This site on a TfoX N-terminal domain-containing protein from the Terrabacteria group poses a mixed chemical problem. Flexible methionines and aromatic rings lie among charged side chains and exposed loop backbone, so a binder must cover greasy surface without leaving polar groups unsatisfied. All structures and binding effects here are inferred by computation, not measured.

Target sequence: MAYDELLAARLRDLLVDEPSVAGREVTEQKMFGGLGFMVGGNMAVAASGQGGIMVRVAPDETDHYVETTAAVPMEMQGRSMRGWLRVAADDVSDDATLGTWVGIGASYAASLPPKHP

Starting 68-residue minibinder: MEIKNLKLGQIILLTIYGKEIFLEKGEDDKYNVMPVSEEVSDMFVVEGDVEQVKNKDDLKELMKDYLQ

Co-folded model of the target and the binder:
Amino acid sequence: MAYDELLAARLRDLLVDEPSVAGREVTEQKMFGGLGFMVGGNMAVAASGQGGIMVRVAPDETDHYVETTAAVPMEMQGRSMRGWLRVAADDVSDDATLGTWVGIGASYAASLPPKHP
Amino acid sequence: MEIKNLKLGQIILLTIYGKEIFLEKGEDDKYNVMPVSEEVSDMFVVEGDVEQVKNKDDLKELMKDYLQ
């Protein structure tokens, strides 16, 4: 399964302007059928191979976003993955909404210790 | 299962240092790791060629600083 390259380009463009990533290395990593955008070596957001995006948040914030937004928890092989959200492509069709999710994921990733300085 | 026999994009569930993780064989001698445990809520990547990563014990050593 391949990720949506146009959605990945939208994420990339939004990350360029994201204040939370200022001064940090932003890299790309193919992962689990998608394209992950890493901030200081920590994943912030991804274009998912299952459509839409994945967003990193604090694990204890997972239920909050699921209850208050269109996000759903990520599941893999029957495992619920706390701290990982999926947002469907239709729910991020406008750049303002997509940009809000980029900010959420980038801020969380930037709050973590950098990997591989 | 022997880790050296994983094919590109193959995902398996392992327990390492008492923590469940999803391991994906990536390109360029990389392995993508997505922990299930709330105690390790961050994705990370480890690297090793077929001589460095043959079995689970090799993965334990590569992941030591991430999972302990």
């Amino acid at each position: 399964m391949a990720y949506d390259e146009l959605l990945a380009a939208r994420l990339r463009d939004l990350l360029v302007d994201e204040p939370s990533v200022a001064g940090r290395e932003v890299t790309e990593q193919k992962m689990f059928g998608g394209l992950g955008f890493m901030v200081g070596g920590n994943m912030a957001v991804a274009a998912s191979g299952q459509g839409g995006i994945m967003v990193r948040v604090a694990p204890d914030e997972t239920d909050h976003y699921v209850e208050t937004t269109a996000a759903v928890p990520m599941e893999m092989q029957g495992r619920s993955m706390r701290g990982w959200l999926r947002v469907a492509a239709d729910d991020v069709s406008d750049d303002a909404t997509l940009g809000t999710w980029v900010g959420i994921g980038a801020s969380y990733a930037a709050s973590l210790p950098p990997k591989h300085p | 299962m022997e880790i050296k026999n994983l094919k590109l994009g193959q995902i398996i569930l392992l327990t390492i240092y008492g923590k469940e993780i999803f391991l994906e064989k990536g390109e360029d001698d990389k392995y993508n790791v997505m922990p299930v445990s709330e105690e390790v809520s961050d994705m990370f990547v480890v690297e090793g060629d077929v001589e460095q990563v043959k079995n689970k014990d090799d993965l334990k050593e590569l992941m030591k600083d991430y999972l302990q």

## L13N, M34I and P35I

With L13N on strand 1 and M34I and P35I on strand 3, the mutant ranks higher than the start and becomes the current lead. Binder I34 keeps target F32 and M81 but trades M74 and W84 for M76, while binder M43 gains target M54 and M74. Binder F22 loses some packing, and positions 13 and 35 make little contact. A better fit among the methionines is plausible, but no substitution is isolated.

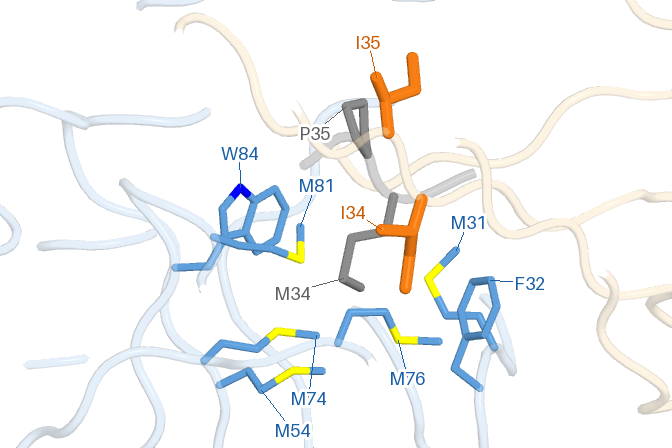
M34I and P35I, with old side chains gray and new ones orange, near target F32, M76 and M81 in blue. The close-ups each come from a single predicted structure, whose polar contacts are dashed; the description keeps to bonds found in a majority of the models.

## M43R

On strand 4, M43R ranks lower. Arginine still reaches the target's own M43, along with M54, M74 and W84, but loses target M31 and F32. This hydrophobic pocket probably accommodates a charge poorly.

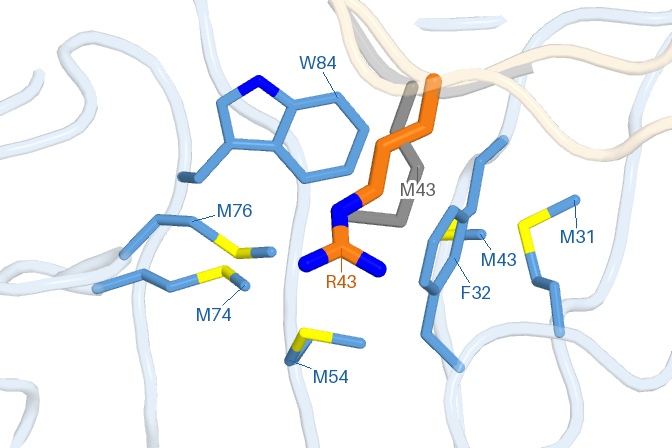
Binder M43R among target M31, F32, M54, M74 and W84.

## I16V

I16V leaves the ranking essentially unchanged and is not kept. Neither side chain on strand 1 touches the target consistently, which fits the neutral result.

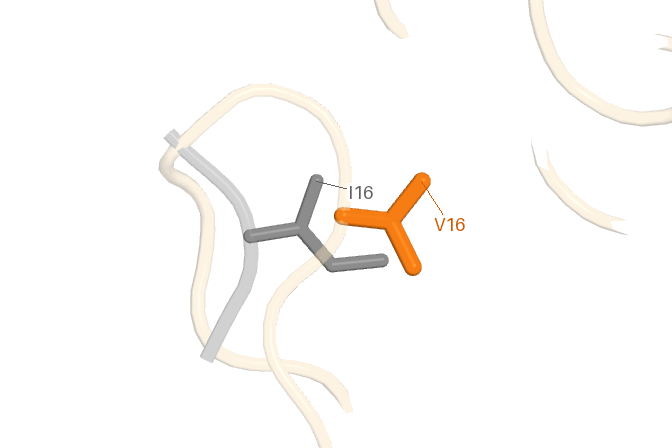
Binder I16V, with no target residue close enough to draw.

## V36I

The strand 3 substitution V36I ranks higher and is carried forward. Isoleucine retains valine's contacts with target M76 and M81 and adds R79. Its extra carbon probably helps cover the nonpolar stem of that arginine.

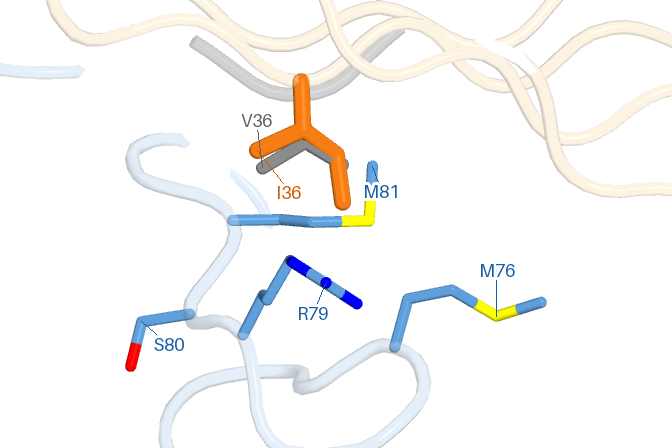
V36I beside target M76, R79 and M81.

## N32D, S41N and F44Y

Together, N32D, S41N and F44Y rank far lower, and the complex cannot be modelled reliably. In the current lead, binder N32 on strand 3 hydrogen-bonds to target Q29 and the K30 backbone, loop residue S41 lies against target M81, and F44 on strand 4 meets target K115. Aspartate lacks asparagine's hydrogen-bond donor, a possible cause that cannot be separated from the other changes.

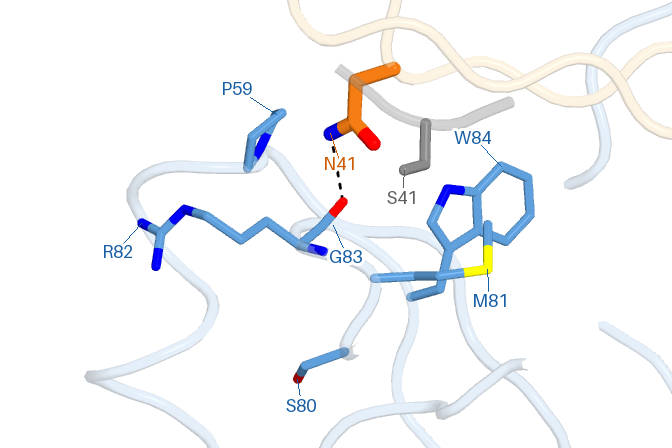
S41N near target P59, M81, R82 and W84.

## I36L, D42E and M43F

The mutant carrying I36L, D42E and M43F ranks far lower. Binder L36 loses target M76, while E42 on strand 4 preserves the salt bridges to target R56 and K115. Binder F43 gains target M38 and a backbone hydrogen bond to K115 but gives up M54 and M74. A rigid ring may follow this pocket less well than methionine, though the blame could be shared.

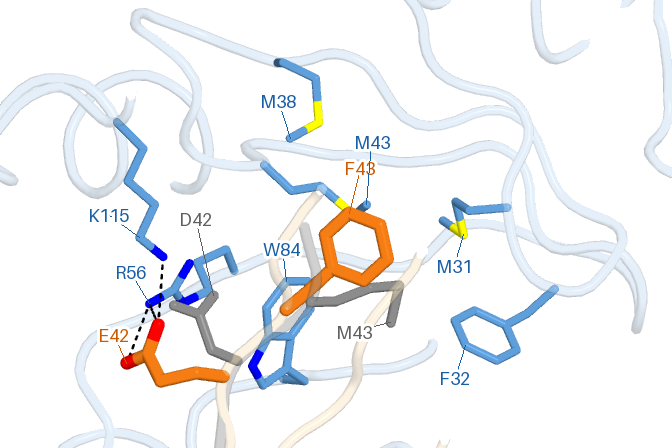
M43F and D42E with target M31, M38, R56, W84 and K115.

## E20G and E24P

Placing E20G and E24P in strand 2 gives a far lower rank and no dependable binding geometry. Glycine removes the side chain that paired with target R79. Proline removes the one that lay against target F32 and hydrogen-bonded to its backbone. Both residues also tend to destabilize strands, so the fold itself may suffer.

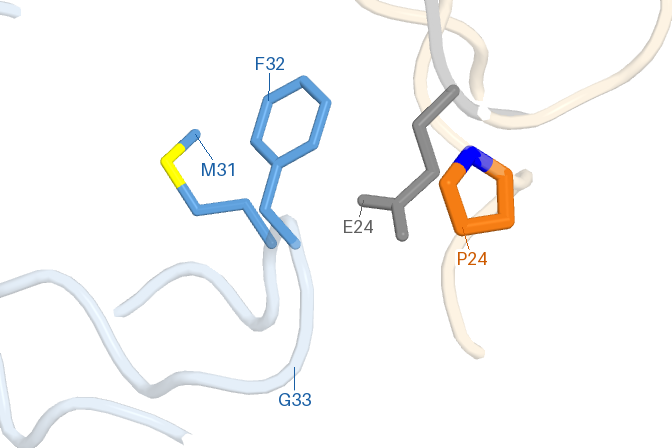
E24P laid onto the current lead's pose, beside target M31, F32 and G33.

## E24Y, I36Y and F44E

E24Y with I36Y and F44E ranks far lower. Binder Y24 still touches target F32 but loses the hydrogen bond, Y36 keeps only target M81, and E44 replaces packing on target K115 with a salt bridge. The binder shifts, and its N32 loses its bonds to target Q29 and K30. The bulky tyrosines may be hard to fit in the original orientation.

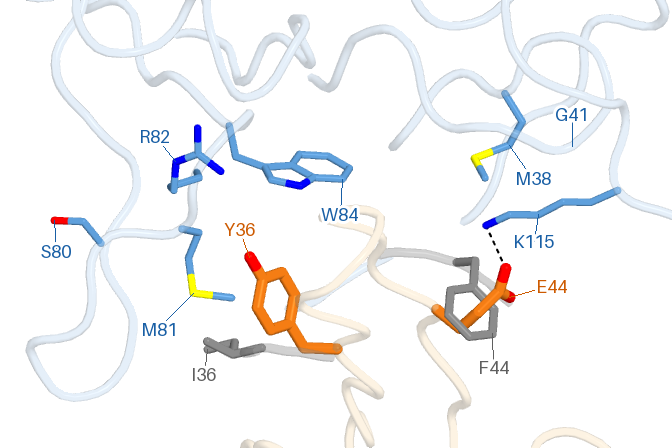
I36Y and F44E with target M81, R82, W84 and K115.

## N32Q

On its own, N32Q ranks lower. Glutamine keeps the hydrogen bond to target Q29 but loses the one to the target K30 backbone, and binder M43 slips off target F32. The amide is the same, so the extra methylene probably carries it out of position.

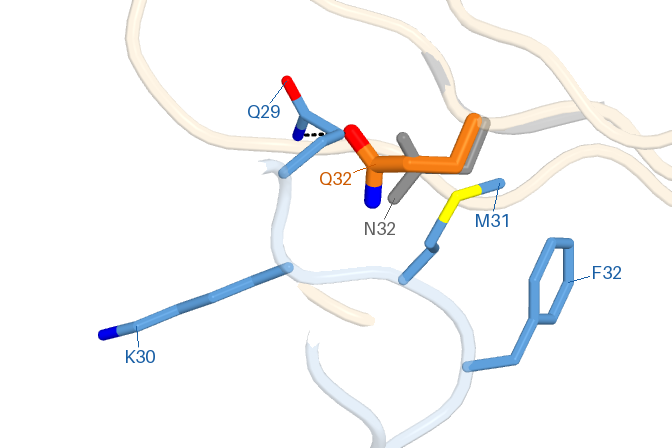
N32Q against target Q29, K30, M31 and F32.

## I11Y, I34Y and S41Y

Introducing I11Y, I34Y and S41Y sends the design far lower, with no trustworthy placement on the target. In the current lead, binder I11 on strand 1 and I34 both touch target F32, while I34 and S41 touch target M81. Crowding by the larger rings is a reasonable guess, but there are no new contacts to check it against.

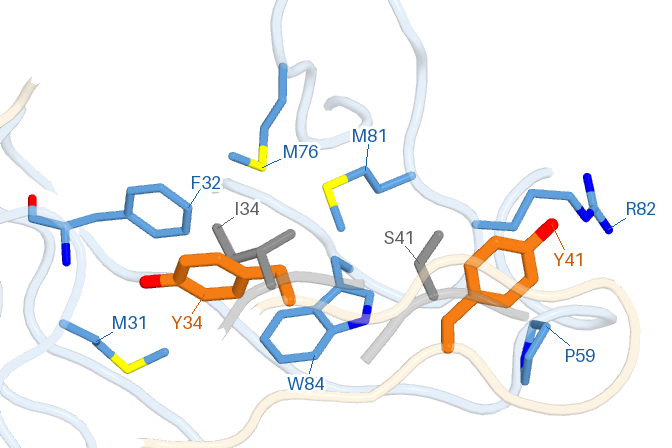
S41Y and I34Y near target F32, M76, M81 and W84.

## I11T, E24Q and N32Y

The combination of I11T, E24Q and N32Y ranks lower. Binder Q24 and Y32 preserve their predecessors' hydrogen bonds, whereas T11 only grazes target F32. Reduced hydrophobic cover on that ring may matter, although the lost charge or added bulk could also contribute.

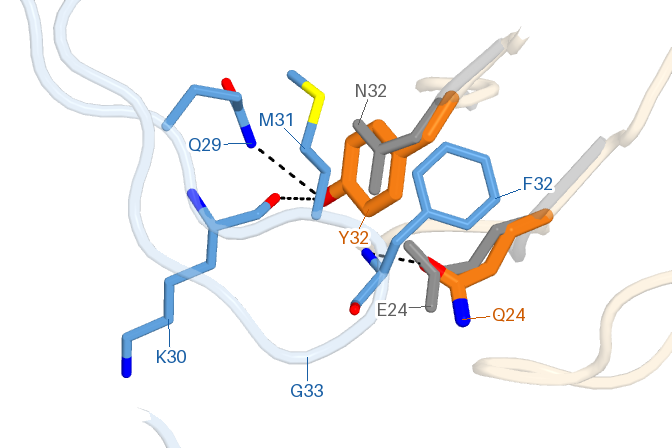
N32Y and E24Q alongside target Q29, K30 and F32.

## V40G and E47K

V40G plus E47K ranks about level with the current lead, and neither is kept. Binder V40 in the loop and E47 on strand 4 have no persistent contacts to lose. G40 only brushes target P59 and R82, and a new backbone hydrogen bond between binder S41 and target R82 brings no evident net benefit.

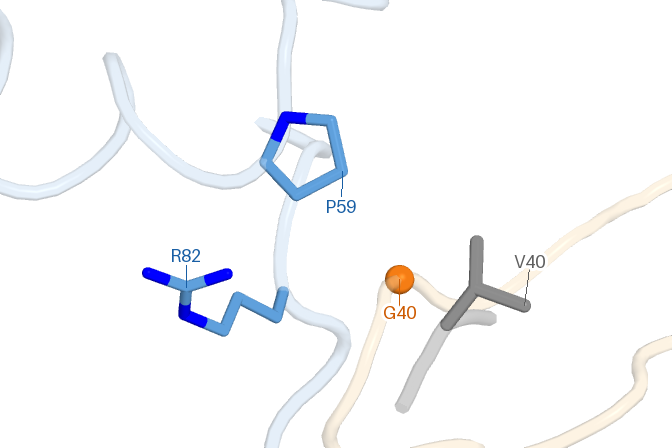
V40G near target P59 and R82.

## I34L and M43L

A lower rank follows I34L and M43L. Binder L34 keeps the same partners, but L43 loses target M43, M54 and M74. This suggests that hydrophobicity alone is insufficient at binder position 43, where methionine's unbranched reach seems useful, though an effect from position 34 is not excluded.

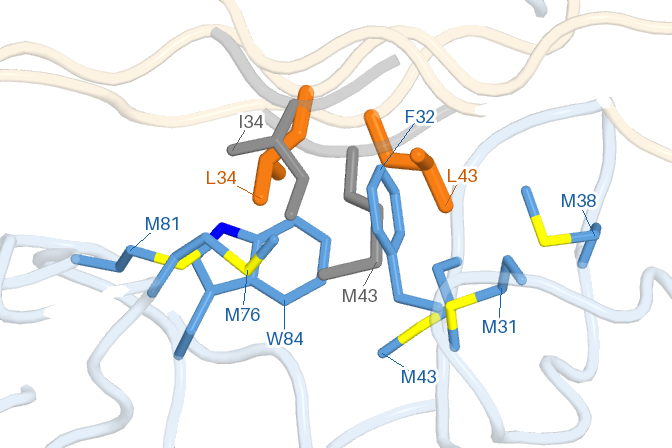
M43L and I34L among target M31, F32, M76, M81 and W84.

## I11V, K30V and I34A

With I11V, K30V and I34A, the binder ranks lower. Its V11 still meets target F32, and its position 30 on strand 3 remains marginal. A34 no longer reaches target M81, and binder M43 picks up that residue while losing target M74. Alanine probably leaves the patch underfilled, but it is not tested alone.

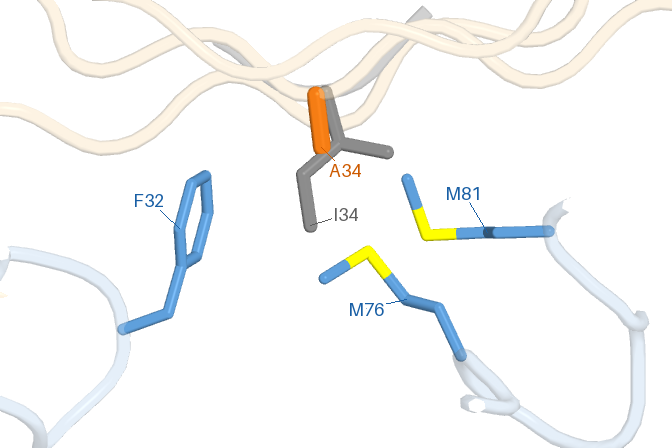
I34A facing target F32, M76 and M81.

## F44V and V45S

The strand 4 pair F44V and V45S ranks lower. The smaller side chains still touch target K115 and Q29, respectively. However, the backbone of binder position 45 loses its hydrogen bond to target H116, and binder N32 loses its bond to target Q29. Those losses, or the reduced nonpolar surface, could explain the drop.

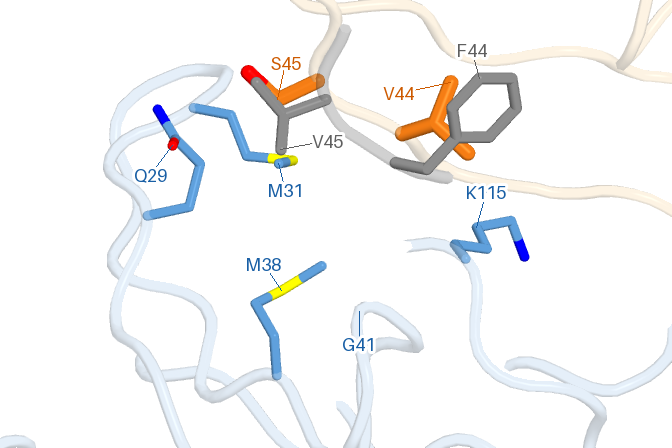
F44V and V45S with target Q29, M31, M38 and K115.

## N13L and V45Y

N13L with V45Y ranks higher and becomes the current lead. Binder Y45 gives up the backbone bond to target H116 but extends its packing from target Q29 to M31, M38 and P117. Binder V40 also gains target P59. Since the restored L13 only skims target R79, the broad tyrosine ring is the likelier contributor, though the pair is not separated.

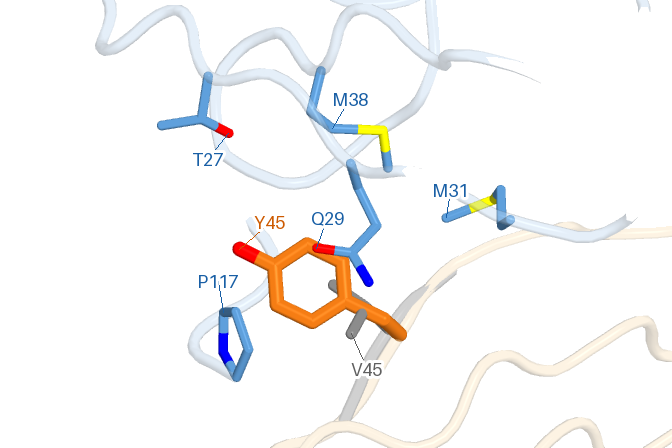
V45Y beside target Q29, M31, M38 and P117.

## N32W, I36N and M43V

Against this new lead, N32W, I36N and M43V rank far lower. Binder W32 loses the hydrogen bond to target Q29, and N36 exchanges packing on target R79 for a bond to the S80 backbone. Binder V43 retains only target M31 and W84. The new polar contact apparently cannot offset these combined losses.

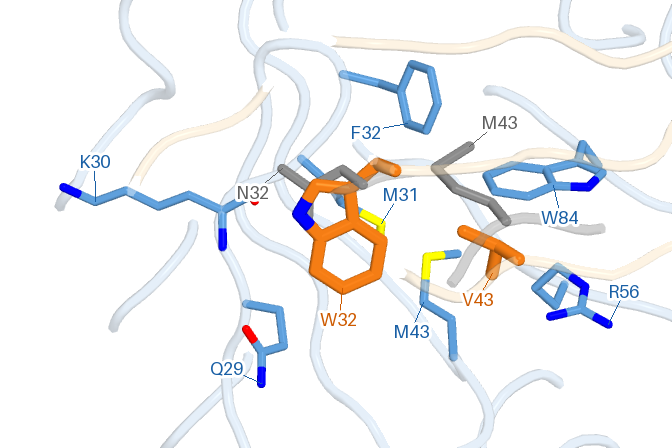
M43V and N32W with target Q29, K30, M31, F32 and W84.

## What the predictions favor

The best design is the lead reached with N13L and V45Y. It differs from the start by M34I, P35I, V36I and V45Y, ranks far higher, and has a confidently predicted interface.

Final sequence: MEIKNLKLGQIILLTIYGKEIFLEKGEDDKYNVIIISEEVSDMFYVEGDVEQVKNKDDLKELMKDYLQ

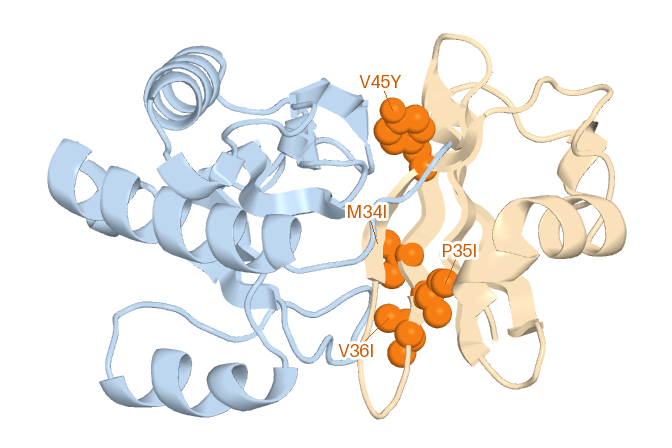
The final complex, with the target pale blue, the binder pale orange and side chains that differ from the start as orange spheres.

The predictions favor a closely fitted hydrophobic center on binder strands 3 and 4. Isoleucines at 34 and 36 together cover target F32, M76, R79 and M81, with binder I11 also on F32. Binder position 43 suits a long, flexible methionine that spans target M31, F32, M43, M54, M74 and W84. Tyrosine at 45 appears to extend this cover toward target M38 and P117.

Around that center, the favored designs keep their polar partners. Binder N32 offers a short amide to target Q29 and the K30 backbone, and binder E24 bonds to the target F32 backbone. Acidic residues at binder 20 and 42 pair with target R79 and with R56 and K115, respectively, while binder F44 and Y66 lie against that lysine.

The predictions argue most directly against arginine at binder 43 and a longer amide at 32. Combined mutants also caution, less specifically, against branched or aromatic residues at 43, tyrosines at 34 or 36, smaller side chains at 34, 44 or 45, and glycine or proline in strand 2.